# Side-chain choices in a minibinder against a Pelosinus DUF721 protein

The binder covered a surface formed mainly by the β-strands of a DUF721 domain-containing protein from Pelosinus. Hydrophobic methionine, leucine and isoleucine side chains lay there alongside several positively charged arginines. All structures and outcomes described here are computed predictions, and real binding may differ.

Target sequence: MDMLKWEPFTPLVERIEQESPELLAGLYALKEQMLPAEFEKYINSLIRVRKANGMLLLITKKEMYRSIIESRFVPLIRSSFGVDRVQIISQP

Starting design, 87 residues: SEEDRVKSSEEFTRKIEEYARKGNEEKFIQVAFVNNDERGLSLEEILNVYKALKKLAKKIGLTKEQLMDILLVVLTKEQIEALKRAL

Backbone model:
């Protein structure tokens, strides 16, 4: 279905390249340091990423992803994006 | 409808005040961001977010810089400017 091919399934990397190129360095640094399968599952699936100075906000698909990112990847995300704080919320 | 919008705004305000009072930064940001992203916040709601965020910051020890960073990730640039004019 042609209308769906161009909207809801764009991976985070592609969206950031178009919308927020200033985040690319952090995203690729993170990709280099994660197992490819884990990067695809937990990072490329993110709904949104917002950054302000020393804070990064991540929006995940569901609570299970939020919990796993919080427990396993926050230090790596913090260093990859050069931020002091990472806050993760899930879609309701 | 106007009734549904008023009830939604009252419930929104109650939730952000509750999470601020409890010191729950994660839920505060979730409620504020999701509502703003899905429907947009009125100026009154933006003012309520700011007031509640100040209480949250005092309760959990956020710096002024950290408070501003939260506003910048939750609100749009235009909403920040509207907030500044209303203060």
């Amino acid at each position: 279905m042609d209308m769906l091919k161009w909207e809801p399934f764009t991976p985070l990397v592609e969206r950031i390249e178009q919308e927020s190129p200033e985040l690319l360095a952090g995203l690729y640094a993170l990709k280099e340091q994660m197992l490819p399968a884990e990067f695809e599952k937990y990072i490329n699936s993110l709904i949104r990423v917002r950054k302000a100075n020393g804070m990064l906000l991540l929006i995940t698909k569901k609570e299970m992803y939020r919990s796993i990112i919080e427990s396993r990847f926050v230090p790596l995300i913090r260093s990859s994006f050069g931020v002091d704080r990472v806050q993760i919320i899930s879609q309701p | 409808s106007e009734e549904d919008r008023v009830k939604s705004s009252e419930e929104f305000t109650r939730k952000i005040e509750e999470y601020a009072r409890k010191g729950n930064e994660e839920k505060f940001i979730q409620v504020a961001f999701v509502n703003n992203d899905e429907r947009g916040l009125s100026l009154e709601e933006i003012l309520n977010v700011y007031k509640a965020l100040k209480k949250l910051a005092k309760k959990i020890g956020l710096t002024k810089e950290q408070l501003m960073d939260i506003l910048l990730v939750v609100l749009t640039k235009e909403q920040i400017e509207a907030l500044k004019r209303a203060l």

Two binder helices formed the starting interface. On helix 2, F33 rested against target L57, I59 and I89, while E25, E26 and D37 formed salt bridges with target R85, R66 and R48, respectively. Helix 4 covered target R50, A52, M55 and their neighbours.

## V34A

For V34A, the predicted effect on binding was highly favorable. The valine, on helix 2, had only grazed target I89 and P92, and alanine made no lasting contact. On helix 4, binder D69 traded its hydrogen bond with target N53 for one to the G54 backbone, and settled against target A52 and G54. Removing a branched side chain may have let the binder seat better, and alanine also suits a helix better than valine. V34A was carried forward.

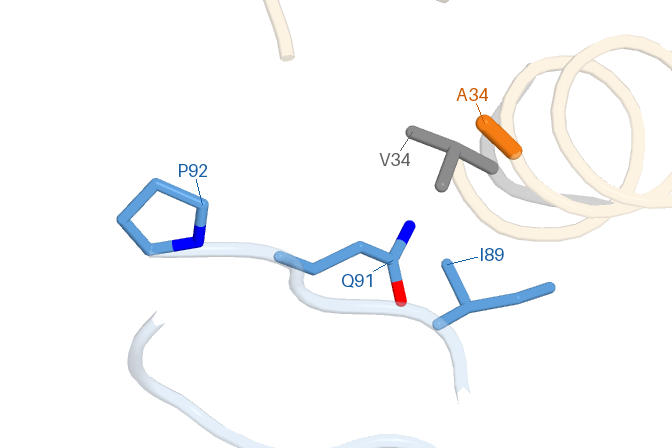
V34A beside target I89, Q91 and P92, with the old side chain in gray, the new one in orange and target residues in blue. In every panel, a dashed line is a polar contact in that particular model; some don't hold up in repeat predictions, and the text doesn't count them.

## Q66W

Modelling placed Q66W far below the best design so far. Tryptophan, like glutamine, lay against target R85 from helix 4, and binder D69 stopped packing against target G54. These small changes hardly explain the loss, although the large ring may have fitted poorly. Q66 was retained.

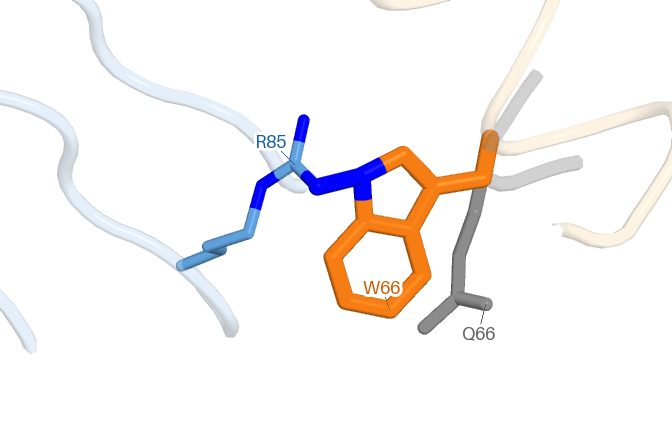
Q66W beside target R85.

## E26R

The E26R variant was expected to bind more strongly than the best design so far. With A34 present, this helix 2 glutamate had contacted target Q87 and no longer paired with target R66. Arginine lay against R66 despite their like charges. Binder E25 gained packing and a hydrogen bond with target Q87, and binder D69 switched from target G54 back to N53. These adjustments may have outweighed the repulsion. E26R joined V34A.

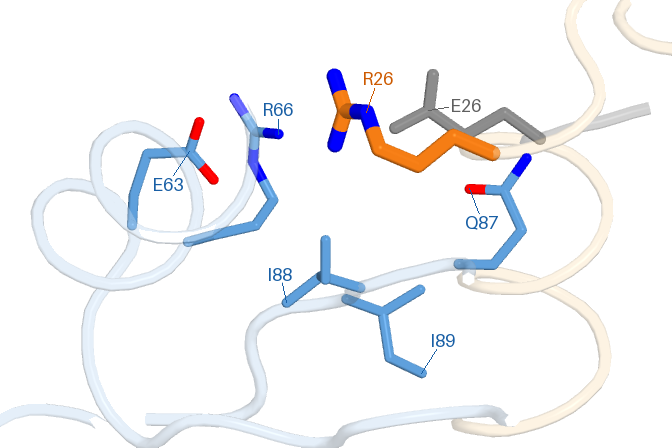
E26R with target E63, R66, Q87, I88 and I89.

## L72Y

Introducing L72Y was predicted to leave binding about the same. Both side chains, on helix 4, touched target A52, and a backbone hydrogen bond to target R50 persisted. The ring found no additional partner, and leucine stayed.

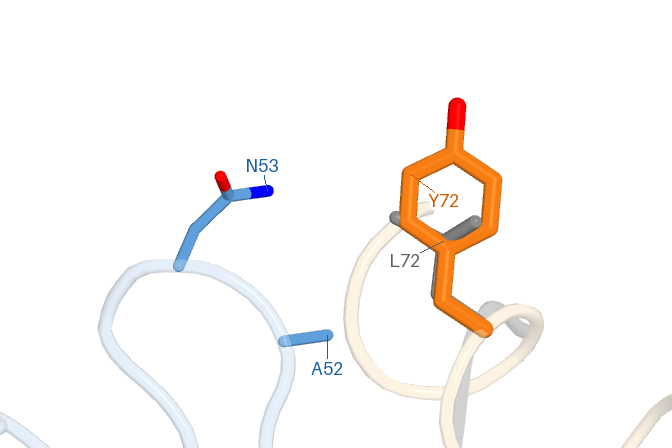
L72Y near target A52 and N53.

## D37G

The computed verdict on D37G was unfavorable. From helix 2, aspartate had made a salt bridge with target R48 and a hydrogen bond to target Q91. Glycine lost both, and a new contact between binder R5 and target P92 apparently did not compensate. Glycine's flexibility may also have weakened the helix. The mutation was dropped.

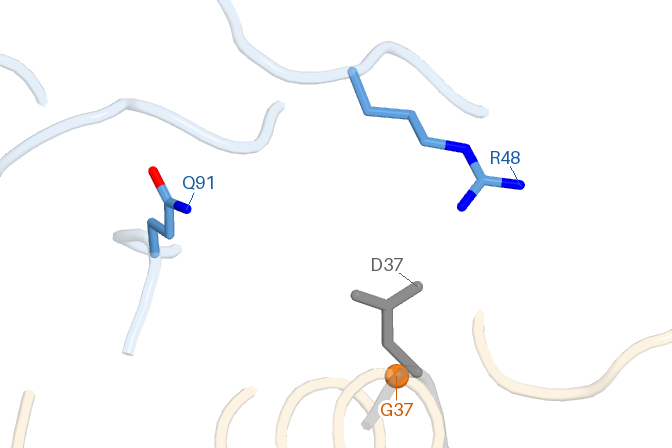
D37G with target R48 and Q91.

## D37E

Prediction put D37E level with the best design so far. Glutamate kept the salt bridge to target R48 but lost the bond to target Q91, and binder R5 again met target P92. The comparison with glycine suggests that the charge pair mattered more than the Q91 bond in this design. D37 remained.

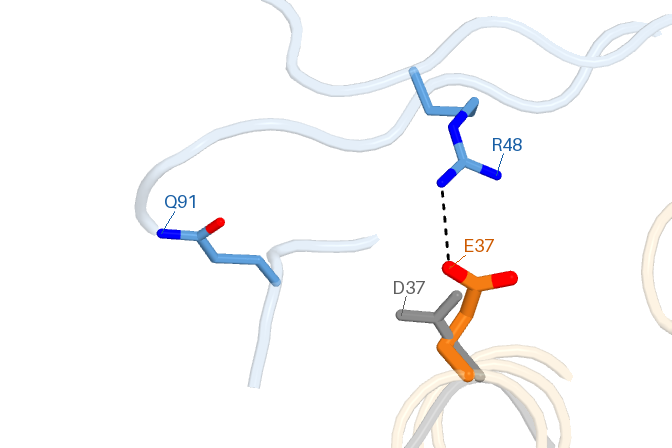
D37E with target R48 and Q91.

## L75Y

For L75Y, expected binding was much weaker than that of the best design so far. This loop leucine had only brushed target R50, whereas tyrosine made a backbone hydrogen bond to it. Other contacts appeared, including a salt bridge from binder D69 to target R85. However, binder F33 left target L57, and binder D37 lost target R48 and Q91. The loop mutation may therefore have disturbed the seating of helix 2. It was not kept.

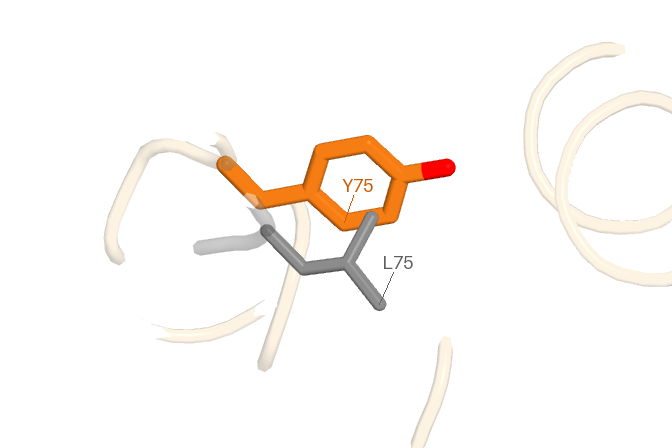
L75Y, with no target residue close enough to be drawn.

## I29W

Introducing I29W sharply lowered predicted binding. Isoleucine had fitted against target L57 and Q87 from helix 2, but the tryptophan variant could not be placed reliably on the target. The space was probably too small for an indole ring, and I29 stayed.

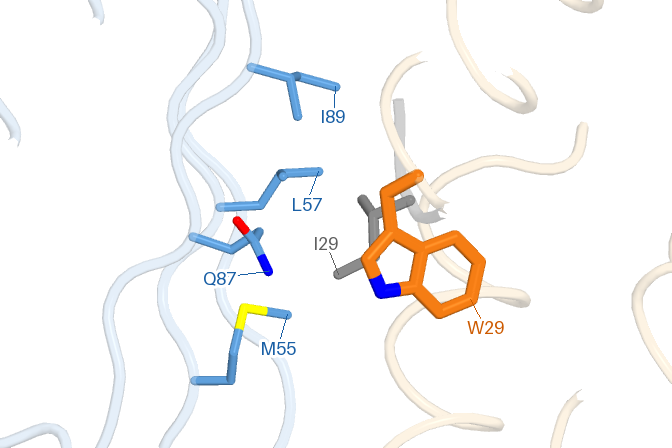
I29W with target M55, L57, Q87 and I89.

## E25P

The prediction for E25P was strongly unfavorable. Glutamate had paired with target R85 and hydrogen-bonded to target Q87, and with proline no dependable binding arrangement emerged. Proline can make neither side-chain interaction and may also have distorted helix 2. E25 was retained.

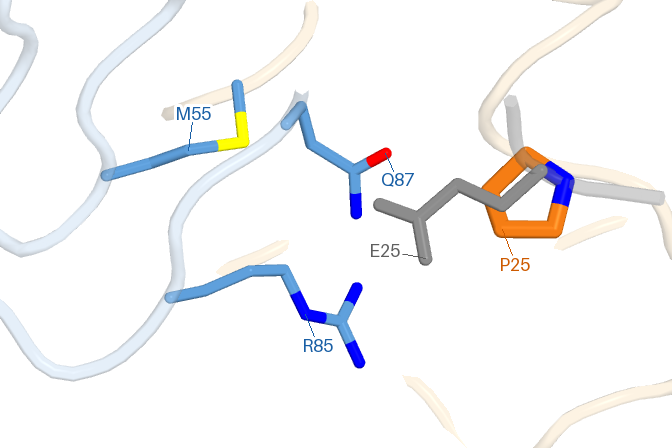
E25P with target M55, R85 and Q87.

## D69Y

D69Y was computed to fall far below the best design so far. On helix 4, aspartate had nestled against target A52, N53 and M55, with a hydrogen bond to N53. The variant's position on the target was uncertain, so crowding of this target loop by tyrosine is only a plausible explanation. Aspartate stayed.

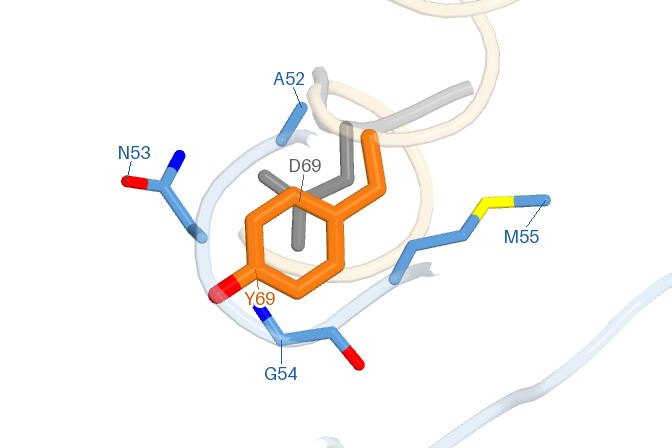
D69Y laid onto the earlier design's pose, with target A52, N53, G54 and M55.

## I70F

The I70F variant was expected to bind more weakly than the best design so far. Phenylalanine preserved this helix 4 position's contact with target M55, and binder V73 gained one with target A52. However, binder D69 lost target M55, and binder D37 lost its bond to target Q91. The extra bulk may have shifted the interface, and the mutation was set aside.

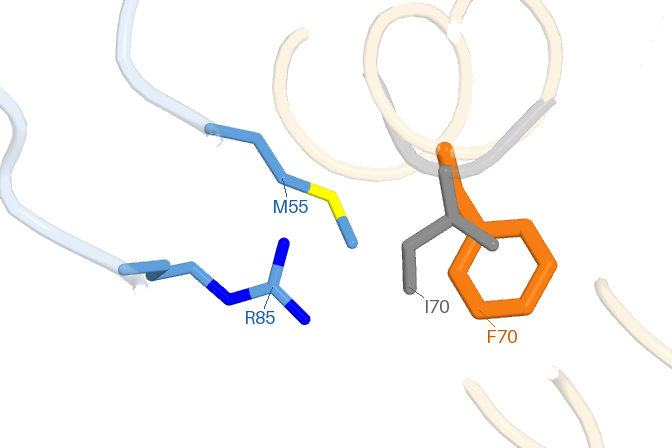
I70F near target M55 and R85.

## Q66D

Introducing Q66D greatly reduced modelled binding. Glutamine had rested against target R85, and although an acid might seem a natural partner for arginine, no trustworthy complex resulted. Together with Q66W, this suggests that the site suited glutamine's reach and slender shape. Q66 again remained.

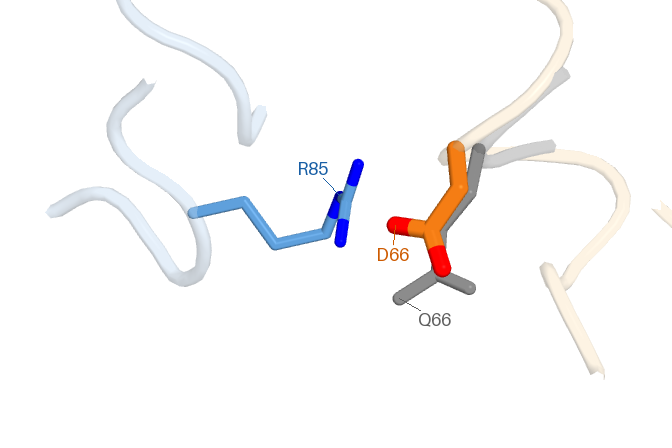
Q66D laid onto the earlier design's pose, beside target R85.

## F33Y

For F33Y, the predicted verdict was favorable. Phenylalanine had contacted target R48, L57, I59 and I89 from helix 2. Tyrosine kept I59 and I89, exchanged L57 for target Q91, and hydrogen-bonded to R48, which lost its salt bridge with binder D37. The hydroxyl apparently let one residue cover hydrophobic surface while engaging its polar border. F33Y was carried forward with V34A+E26R.

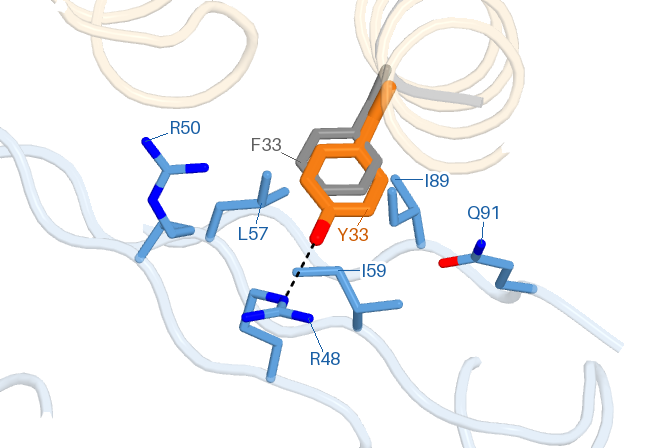
F33Y with target R48, R50, L57, I59, I89 and Q91.

## I70T

Modelling ranked I70T alongside the best design so far. Threonine replaced packing against target M55 with a hydrogen bond to target R85, which also gained interactions with binder L62 and Q66. Binder D69 lost its contact with target M55. Gains around the arginine seemingly balanced losses at the methionine, and I70 was retained.

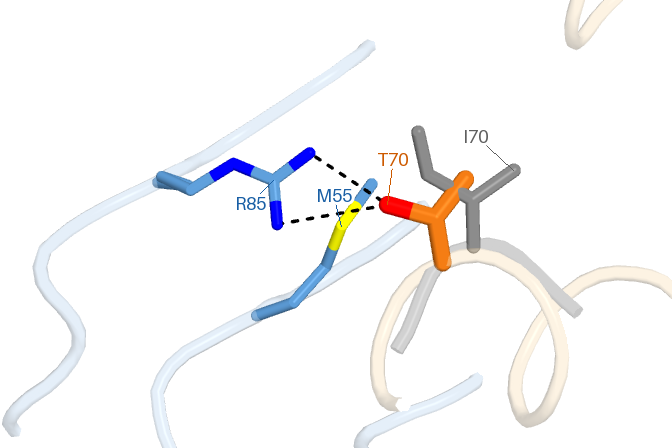
I70T near target M55 and R85.

## I29S

With I29S, binding was expected to be much weaker than for the best design so far. Serine hydrogen-bonded to target Q87, and binder E25 added a backbone bond to that residue, but isoleucine's contact with target L57 disappeared. Since tryptophan also fared badly, the position appeared to need a medium-sized hydrophobic side chain. Isoleucine stayed.

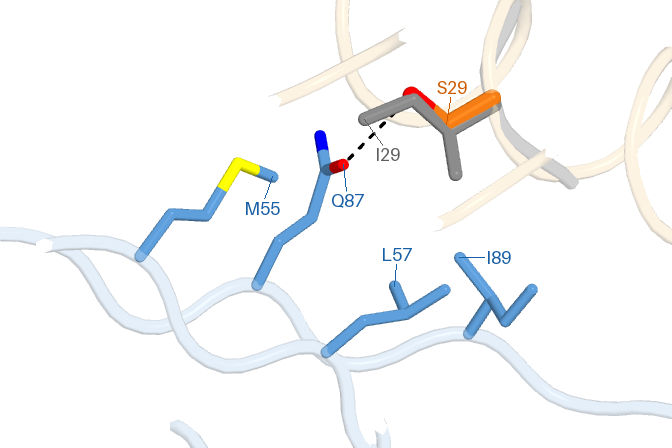
I29S with target M55, L57, Q87 and I89.

## E25L

Introducing E25L lowered predicted binding. Leucine still touched target R85 but could form neither the salt bridge to it nor the hydrogen bond to target Q87. Among other shifts, binder Q66 lost target R85 and binder D37 lost target Q91. Because leucine suits helices, this result points more clearly than E25P to the value of glutamate's polar contacts. E25 was kept.

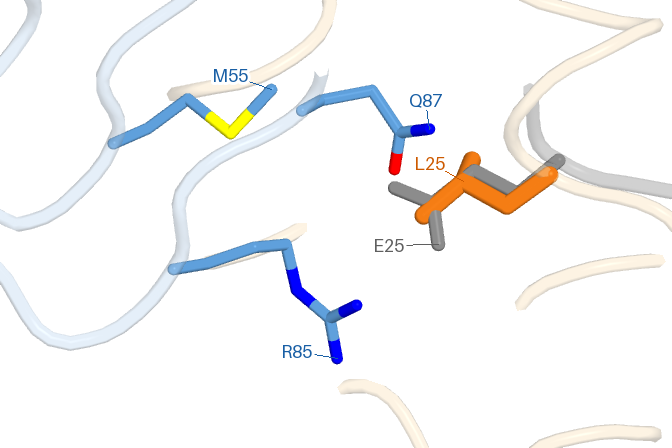
E25L with target M55, R85 and Q87.

## L72N

The computed effect of L72N was neutral. Asparagine gave up packing against target A52 but preserved the backbone hydrogen bond to target R50. As with tyrosine, side-chain identity seemed to matter little here, and L72 remained.

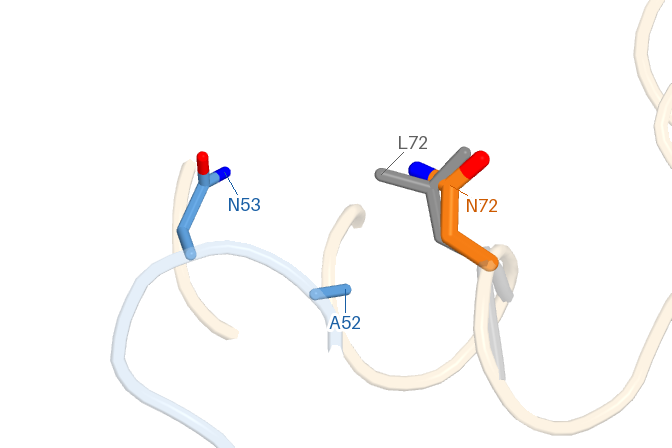
L72N near target A52 and N53.

## L75F

Prediction placed L75F on par with the best design so far. Like tyrosine, phenylalanine turned a marginal contact with target R50 into a backbone hydrogen bond, but it left other contacts undisturbed. Ring size alone therefore seems unlikely to explain L75Y. The hydroxyl may have been responsible, although the two variants also differed at binder position 33. Leucine was retained.

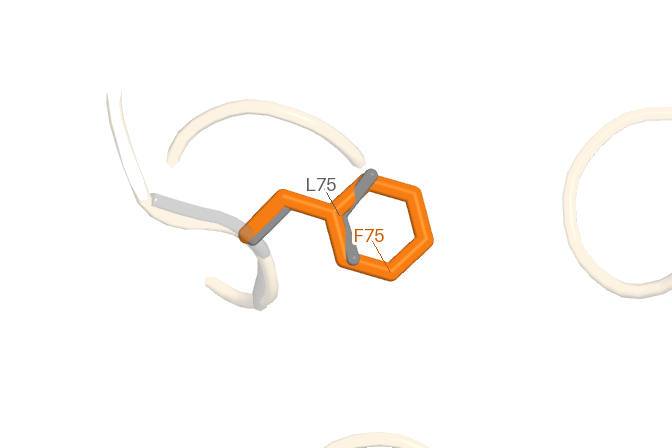
L75F, with no target residue near enough to be shown.

## V34A+E26R+F33Y

The best design overall carried V34A+E26R+F33Y. It had a confidently modelled interface and was predicted to bind far better than the starting design.

Final sequence: SEEDRVKSSEEFTRKIEEYARKGNERKFIQVAYANNDERGLSLEEILNVYKALKKLAKKIGLTKEQLMDILLVVLTKEQIEALKRAL

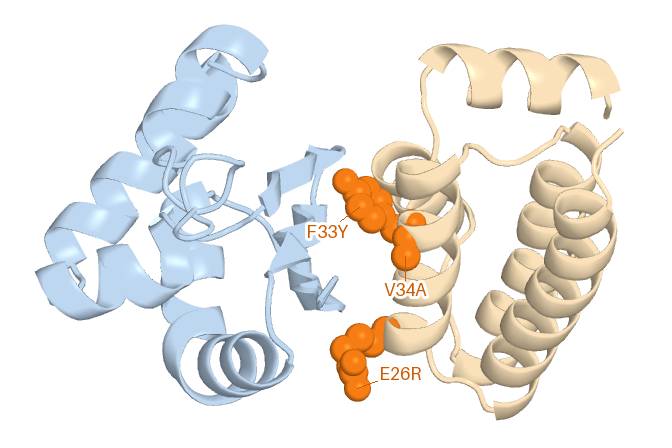
The final complex, with the target in pale blue, the binder in pale orange and the side chains changed by V34A+E26R+F33Y as orange spheres.

Against this target, the predictions favored closely fitted hydrophobic contacts on the strands, bordered by polar partners for the arginines. On binder helix 2, that meant glutamate at 25 for target R85 and Q87, isoleucine at 29 for target L57, and tyrosine at 33 for target I59, I89 and R48. Alanine was much preferred to valine at binder position 34, and arginine to glutamate at 26, despite the nearby positive charge. Either acid served at 37, at least alongside F33.

On binder helix 4, the predictions favored glutamine at 66 beside target R85 and a compact aspartate at 69 beside target N53. Binder position 70 accepted isoleucine or threonine, and 72 tolerated varied side chains. Binder Q30 and V73 also formed part of the interface but were never varied. The binder changes to avoid, on these predictions, were aromatic rings at 29, 66, 69 and 70, tyrosine at 75, loss of the acid at 25, and shortening to serine at 29, glycine at 37 or aspartate at 66.